Client: The target is regulatory protein GemA from Desulfoplanes formicivorans: MTRRNMLAKIHIAKKDLGLSDDAYRAILAEVGGAESAGDLDSYGLTRVVAHMRKLGFEPRRSKQNGALPADKASQIKRIWAQCYSLGRPVPEYADGLARKMWGVDRVVWCSHDQLQSMTAALAYQQRREGAETR

The starting minibinder is: SEEEYVASLTIPQLVALMFEGTARAERILALALRQMSDDDFIVLMGRYHMVKKRREEEEALREAEEEDGDDDDNQ

Predicted complex (target, then binder):
Amino acid sequence: MTRRNMLAKIHIAKKDLGLSDDAYRAILAEVGGAESAGDLDSYGLTRVVAHMRKLGFEPRRSKQNGALPADKASQIKRIWAQCYSLGRPVPEYADGLARKMWGVDRVVWCSHDQLQSMTAALAYQQRREGAETR
Amino acid sequence: SEEEYVASLTIPQLVALMFEGTARAERILALALRQMSDDDFIVLMGRYHMVKKRREEEEALREAEEEDGDDDDNQ
């Protein structure tokens, strides 16, 4: 883990936790021993990252989406196209639907039956909105 | 033709369109996905994920350097 990567984690965590500048600086001073993140040594960086995880920061990048299973590629490709036709953000809208419908955080983690249901739901939405099925 | 134009787009060009966020880009992407093989889609998803992760890390680092900009003033 490089110094640059740890600094990036600290700034991602500040934003994820919604810390004010004052709260952030207090953590740097009291936990890391520095007035700014750039002044932290490697021990201080490690301590600050650990502290932010105790406050609820989860490094979501360590949870890989996984490779797209080849047997789901056709269904997910169709879902992406449907979302673009509806003018919705991709892949975020499909991930949101998976979360809302089944508590699944990512569309690539859905089962074949769940993907089929999502395709049907999006097709219904396209017909109601008059969206192109192209 | 429009179909030939869309078929000519490379994976890096399609990824760039995914970050453009305009109605034009979304229309092109919908058409491209309809023509795209499943194998090419797997490559597109993989590259999109890699580029998105890199951009998020670069933005976080840029913001970190801006907030810590006083490091150089003391030297």

Consultant: All structures and binding outcomes here are computed estimates, with no measurements behind them.

Client: What happens with tryptophan in place of the binder's Met18?

Consultant: It is predicted to bind far worse. Met18, in helix 2, rests against the target's Trp80. The tryptophan finds no lasting partner, and the binder sits differently. The bulky ring probably does not fit where flexible methionine does.

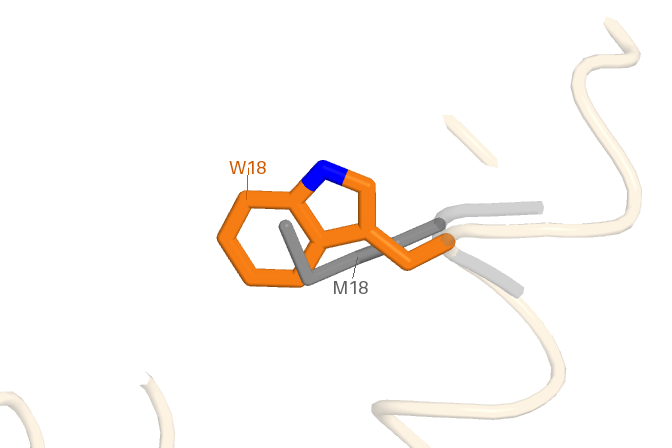
Tryptophan (orange) in place of Met18 (gray), with the parent overlaid on the new placement and no target residue (blue in close-ups) near enough to draw. Throughout, dashed lines are the polar contacts of just the one model drawn; only those that persist from model to model count as bonds in the text.

Client: And serine in place of Ala64?

Consultant: That is a large predicted loss. Ala64, in helix 4, lies against the target's Leu7 and His11. A hydroxyl may be poorly suited to that snug spot, but this candidate cannot be placed reliably on the target, so the explanation is tentative.

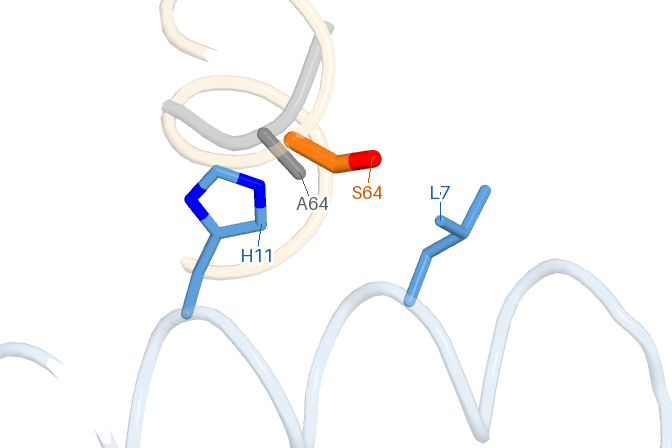
Serine in place of Ala64, overlaid on the parent's placement beside target Leu7 and His11.

Client: What about histidine in place of Ser37?

Consultant: Predicted binding is about the same. Either residue in this loop only grazes the target's Lys77, suggesting that the side chain contributes little. The binder's Arg34 loses contact with the target's Arg134 at no evident cost.

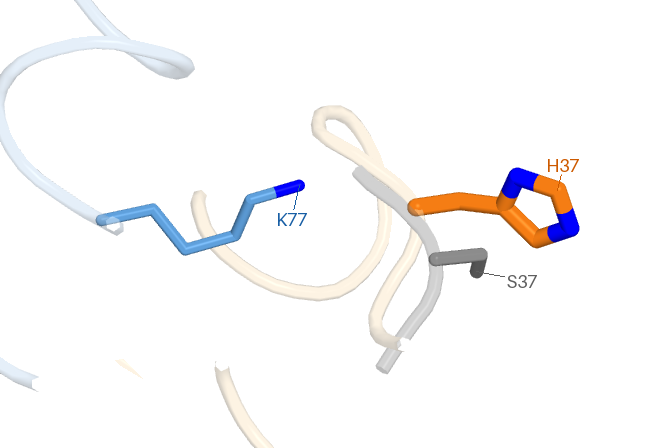
Histidine in place of Ser37, near target Lys77.

Client: Next door, how does leucine in place of Met36 fare?

Consultant: It is expected to hurt badly. The backbone of Met36 hydrogen-bonds to the target's Lys77, whereas leucine holds no stable contact. The binder shifts, and its Phe41 and Met45 leave the target's Leu68. Perhaps methionine shapes the loop to present that backbone in a way branched leucine cannot.

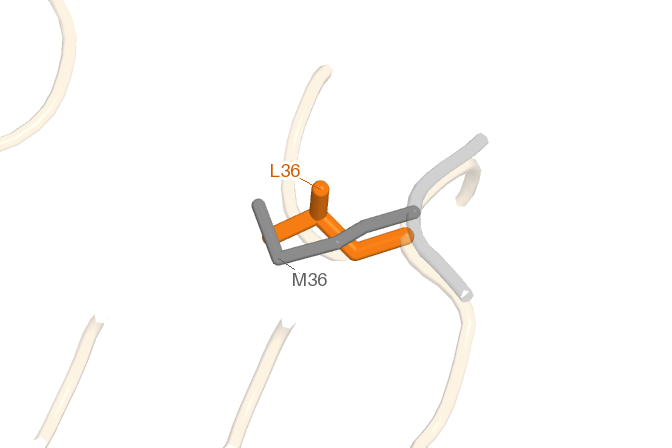
Leucine in place of Met36, with the parent overlaid on the new placement and no target residue near enough to draw.

Client: What does leucine in place of Arg34 do?

Consultant: It is computed to be neutral. Arg34, in helix 3, touches the target's Arg134, bringing positive charges together. Leucine instead meets target Ala81 and Thr133, while binder Ala30 reaches target Ser85 and binder Tyr48 reaches target Trp80. Relieving the repulsion sounds useful, but brings no clear benefit.

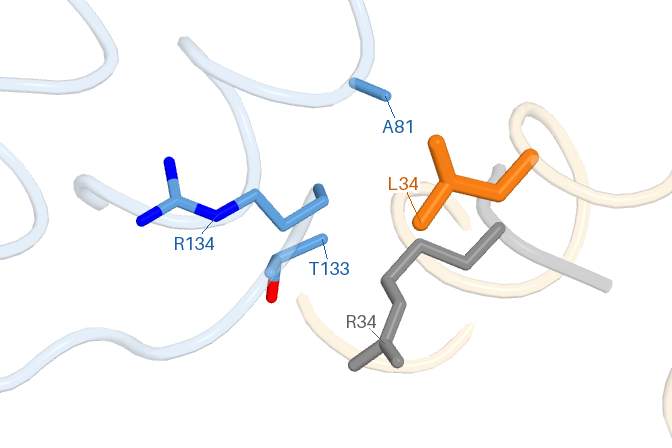
Leucine in place of Arg34, with target Ala81, Thr133 and Arg134.

Client: And aspartate in place of Glu67?

Consultant: No real change is predicted. In helix 4, the shorter acid keeps both the hydrogen bond and the packing with the target's His11, so either length seems to serve. The starting design remains the parent.

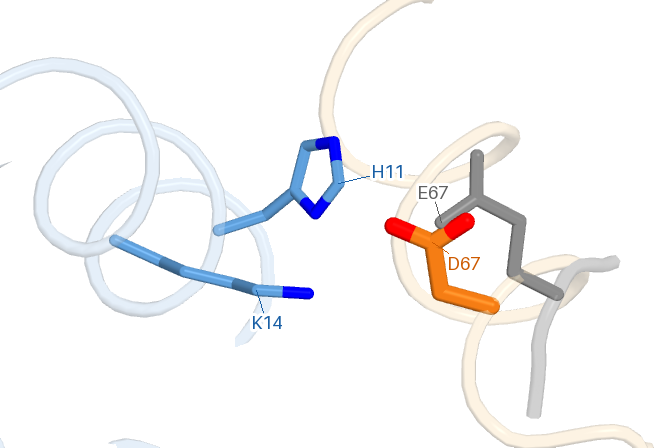
Aspartate in place of Glu67, with the parent overlaid on the new placement near target His11 and Lys14.

Client: How about valine in place of Leu29?

Consultant: This candidate is predicted to bind much worse. Both residues touch the target's Tyr84 from helix 3. Binder Arg34 loses target Arg134, but that was harmless earlier, so the contacts do not explain the drop. Valine's shorter reach and weaker preference for helices are possible causes.

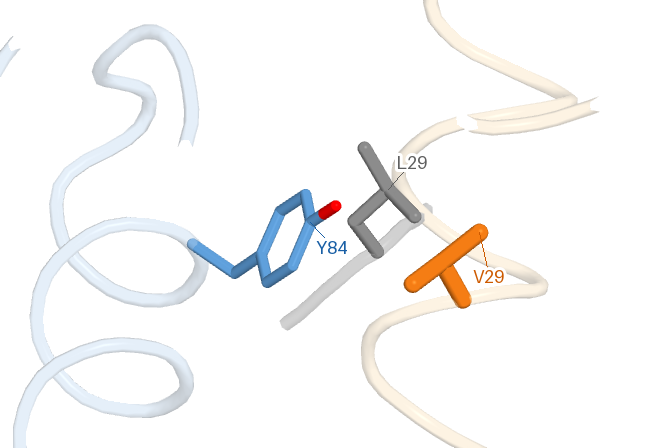
Valine in place of Leu29, beside target Tyr84.

Client: What comes of arginine in place of Lys53?

Consultant: It is a predicted gain, and this candidate becomes the parent. Lys53, in helix 4, only brushes the target's Arg61, and arginine has no consistent partner. Salt bridges appear elsewhere, from binder Glu56 to target Arg60 and from binder Glu65 to target Arg4. The benefit seems indirect, perhaps through how the helix settles.

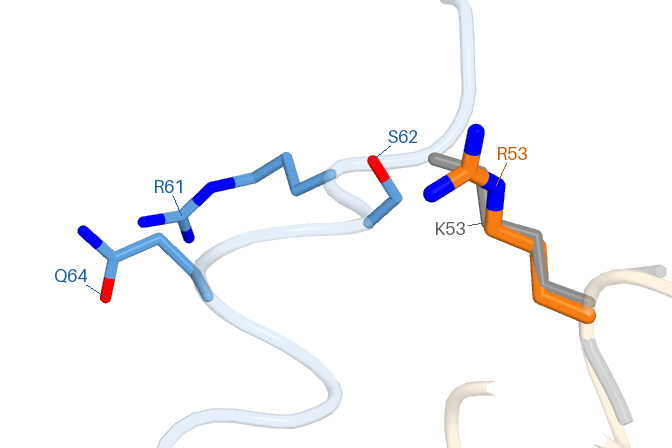
Arginine in place of Lys53, with target Arg61, Ser62 and Gln64.

Client: And proline in place of Leu29?

Consultant: That is computed to be unfavorable. Proline still touches the target's Tyr84, but the binder moves, and its Met18, Glu26 and Glu56 lose target Trp80, Tyr84 and Arg60, respectively. Like valine, proline is smaller than leucine and less suited to a helix, which may explain why both fall short.

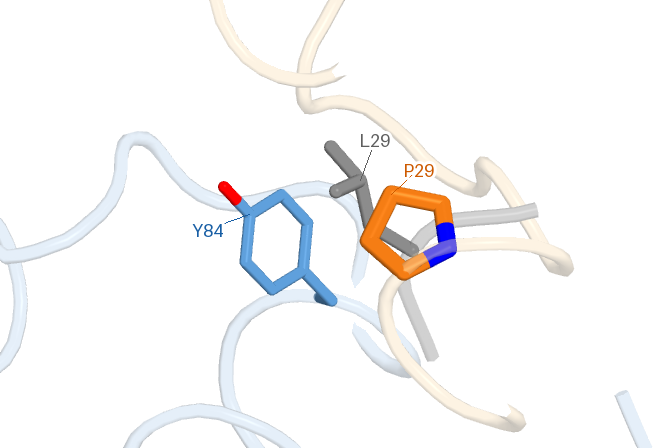
Proline in place of Leu29, beside target Tyr84.

Client: What about aspartate in place of Glu26?

Consultant: It is expected to make little difference. This helix 3 position keeps its negative charge and its contact with the target's Tyr84. Binder Phe41 loses target Ala73, and binder Asp68 loses target Gly38, without an apparent penalty.

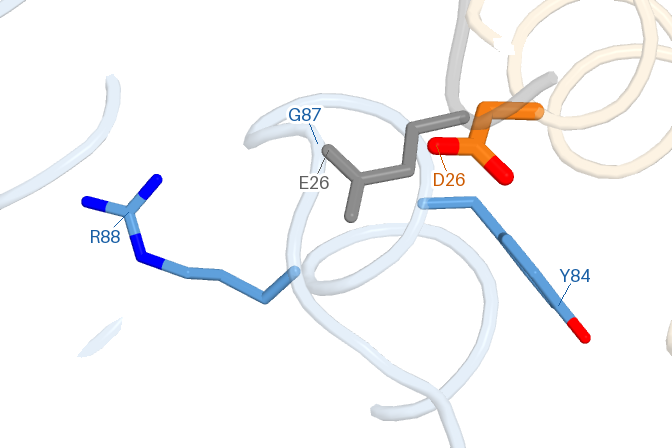
Aspartate in place of Glu26, with target Tyr84, Gly87 and Arg88.

Client: How does aspartate in place of Glu67 fare now that the parent carries Arg53?

Consultant: Again, predicted binding holds level. Aspartate lies against the target's His11 and hydrogen-bonds to it, just as glutamate does. The parent keeps Glu67.

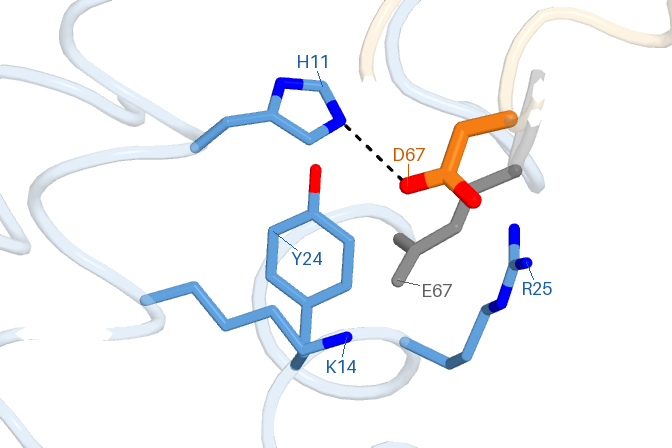
Aspartate in place of Glu67, with target His11, Lys14, Tyr24 and Arg25.

Client: What happens with alanine in place of Phe41?

Consultant: A large loss is predicted. From helix 4, Phe41 nestles among the target's Leu68, Ala73, Ile76, Lys77 and Trp80. With alanine, the binder shifts and this position merely skims target Arg128. Binder Met18, Glu26 and Ile42 lose contacts too. The ring appears to anchor the interface in a largely nonpolar pocket that a methyl group cannot fill.

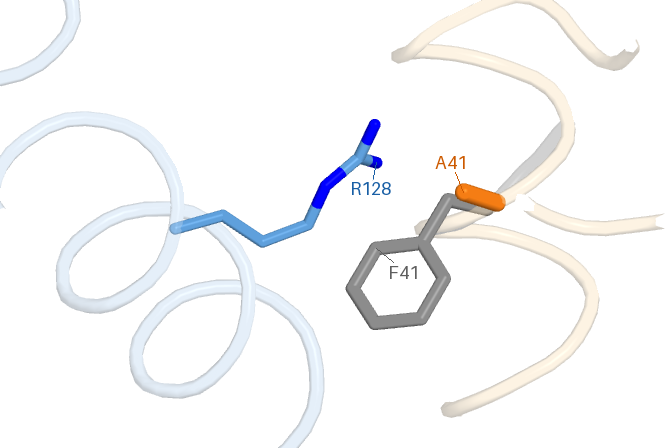
Alanine in place of Phe41, with the parent overlaid on the new placement near target Arg128.

Client: And methionine in place of Phe41?

Consultant: It too is predicted to bind far worse. Methionine ends up outside the pocket, in faint contact with the target's Tyr124, Gln125 and Arg128. The displaced binder bonds to the latter two through its Asp38, but gives up contacts with target Trp80 and Tyr84. Being hydrophobic seems insufficient here, and the pocket probably needs the broad, rigid ring.

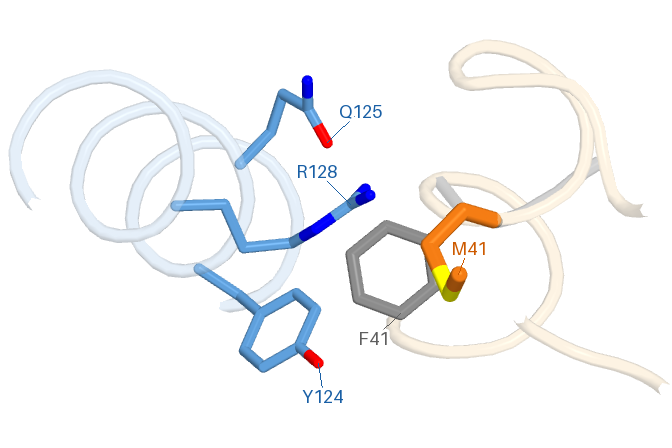
Methionine in place of Phe41, with the parent overlaid on the new placement near target Tyr124, Gln125 and Arg128.

Client: What does lysine in place of Glu26 do?

Consultant: It is expected to help, and joins Arg53 in the parent. Lysine keeps the contact with the target's Tyr84 and also reaches Gly87 in the adjoining loop, hydrogen-bonding to its backbone. Its amine can donate a hydrogen bond to a carbonyl, which charged glutamate and aspartate cannot, and that plausibly explains the gain. Elsewhere, binder Ala30 meets target Tyr84, while binder Ala64 loses target His11.

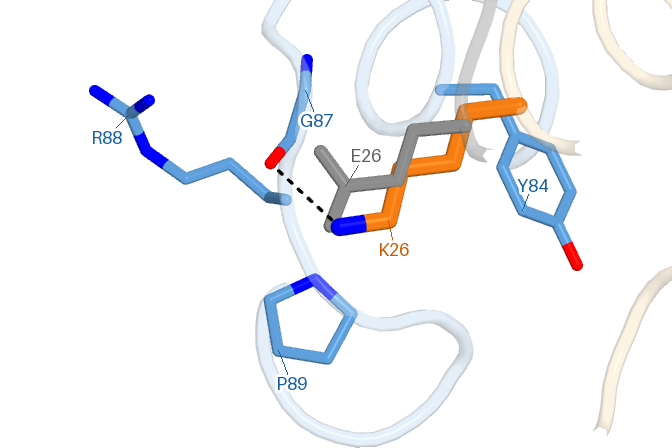
Lysine in place of Glu26, with target Tyr84, Gly87, Arg88 and Pro89.

Client: How about leucine in place of Glu56?

Consultant: The mutation is computed to be neutral and is not kept. In this parent, Glu56 of helix 4 has only a glancing contact with the target's Arg60, so there is apparently little to lose. Leucine finds no regular partner, though binder Glu67 gains a hydrogen bond to the backbone of target Ala37.

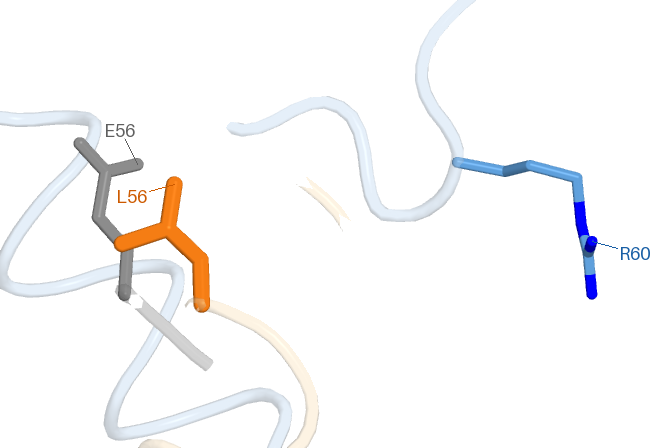
Leucine in place of Glu56, near target Arg60.

Client: And phenylalanine in place of Met45?

Consultant: This candidate is predicted to bind better and becomes the parent. Met45, a helical turn from Phe41, contacts the target's Leu68, Trp80 and Val108. Phenylalanine keeps those and reaches target Gly66, probably covering this nonpolar patch more fully. Binder Ala64 regains target His11, while binder Asp38 loses target Ala73.

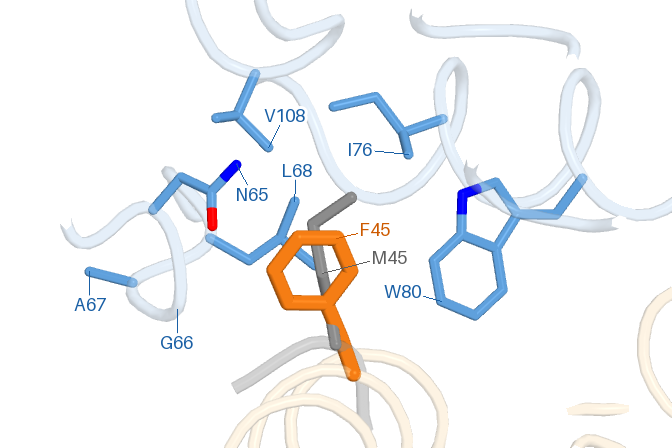
Phenylalanine in place of Met45, with target residues including Gly66, Leu68, Trp80 and Val108.

Client: Which design is best overall?

Consultant: The one carrying Lys26, Phe45 and Arg53, which has a confidently modelled interface and is predicted to bind far better than the start: SEEEYVASLTIPQLVALMFEGTARAKRILALALRQMSDDDFIVLFGRYHMVKRRREEEEALREAEEEDGDDDDNQ

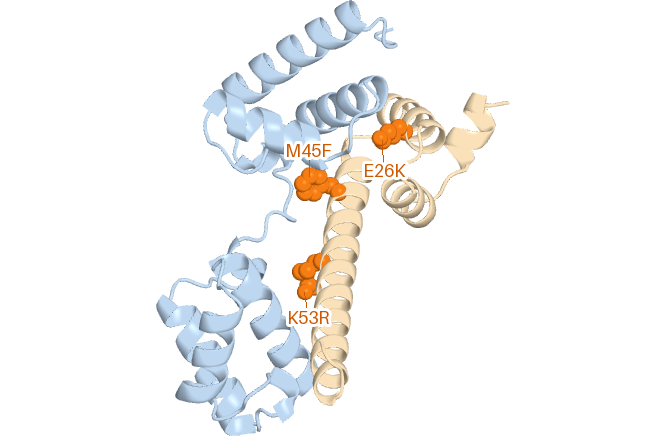
The final complex, with the target pale blue, the binder pale orange, and its Lys26, Phe45 and Arg53 side chains as orange spheres.

Client: So what does this target want from a binder?

Consultant: The predictions favor a nonpolar core over the target's Leu68, Trp80 and Tyr84. On the binder, that means phenylalanine at 41 and 45, flexible methionine at 18 and leucine at 29, supported by the untested Leu33 and Ile42. The target's Lys77 is held by the backbone of binder Met36 and a salt bridge from binder Asp38.

Around that core, they favor lysine at binder position 26 to reach the target's backbone, and arginine at 53 for less clear reasons. Farther along helix 4, alanine at 64 and either acid at 67 suit the target's His11, while binder Lys52, Glu63 and Glu65 pair with target Glu92, Lys15 and Arg4. Binder positions 34, 37 and 56 tolerate the mutations tried.

The predictions argue against removing the ring at 41, adding tryptophan's bulk at 18, or putting valine or proline at 29. Even mild-looking mutations, leucine at 36 and serine at 64, are best avoided.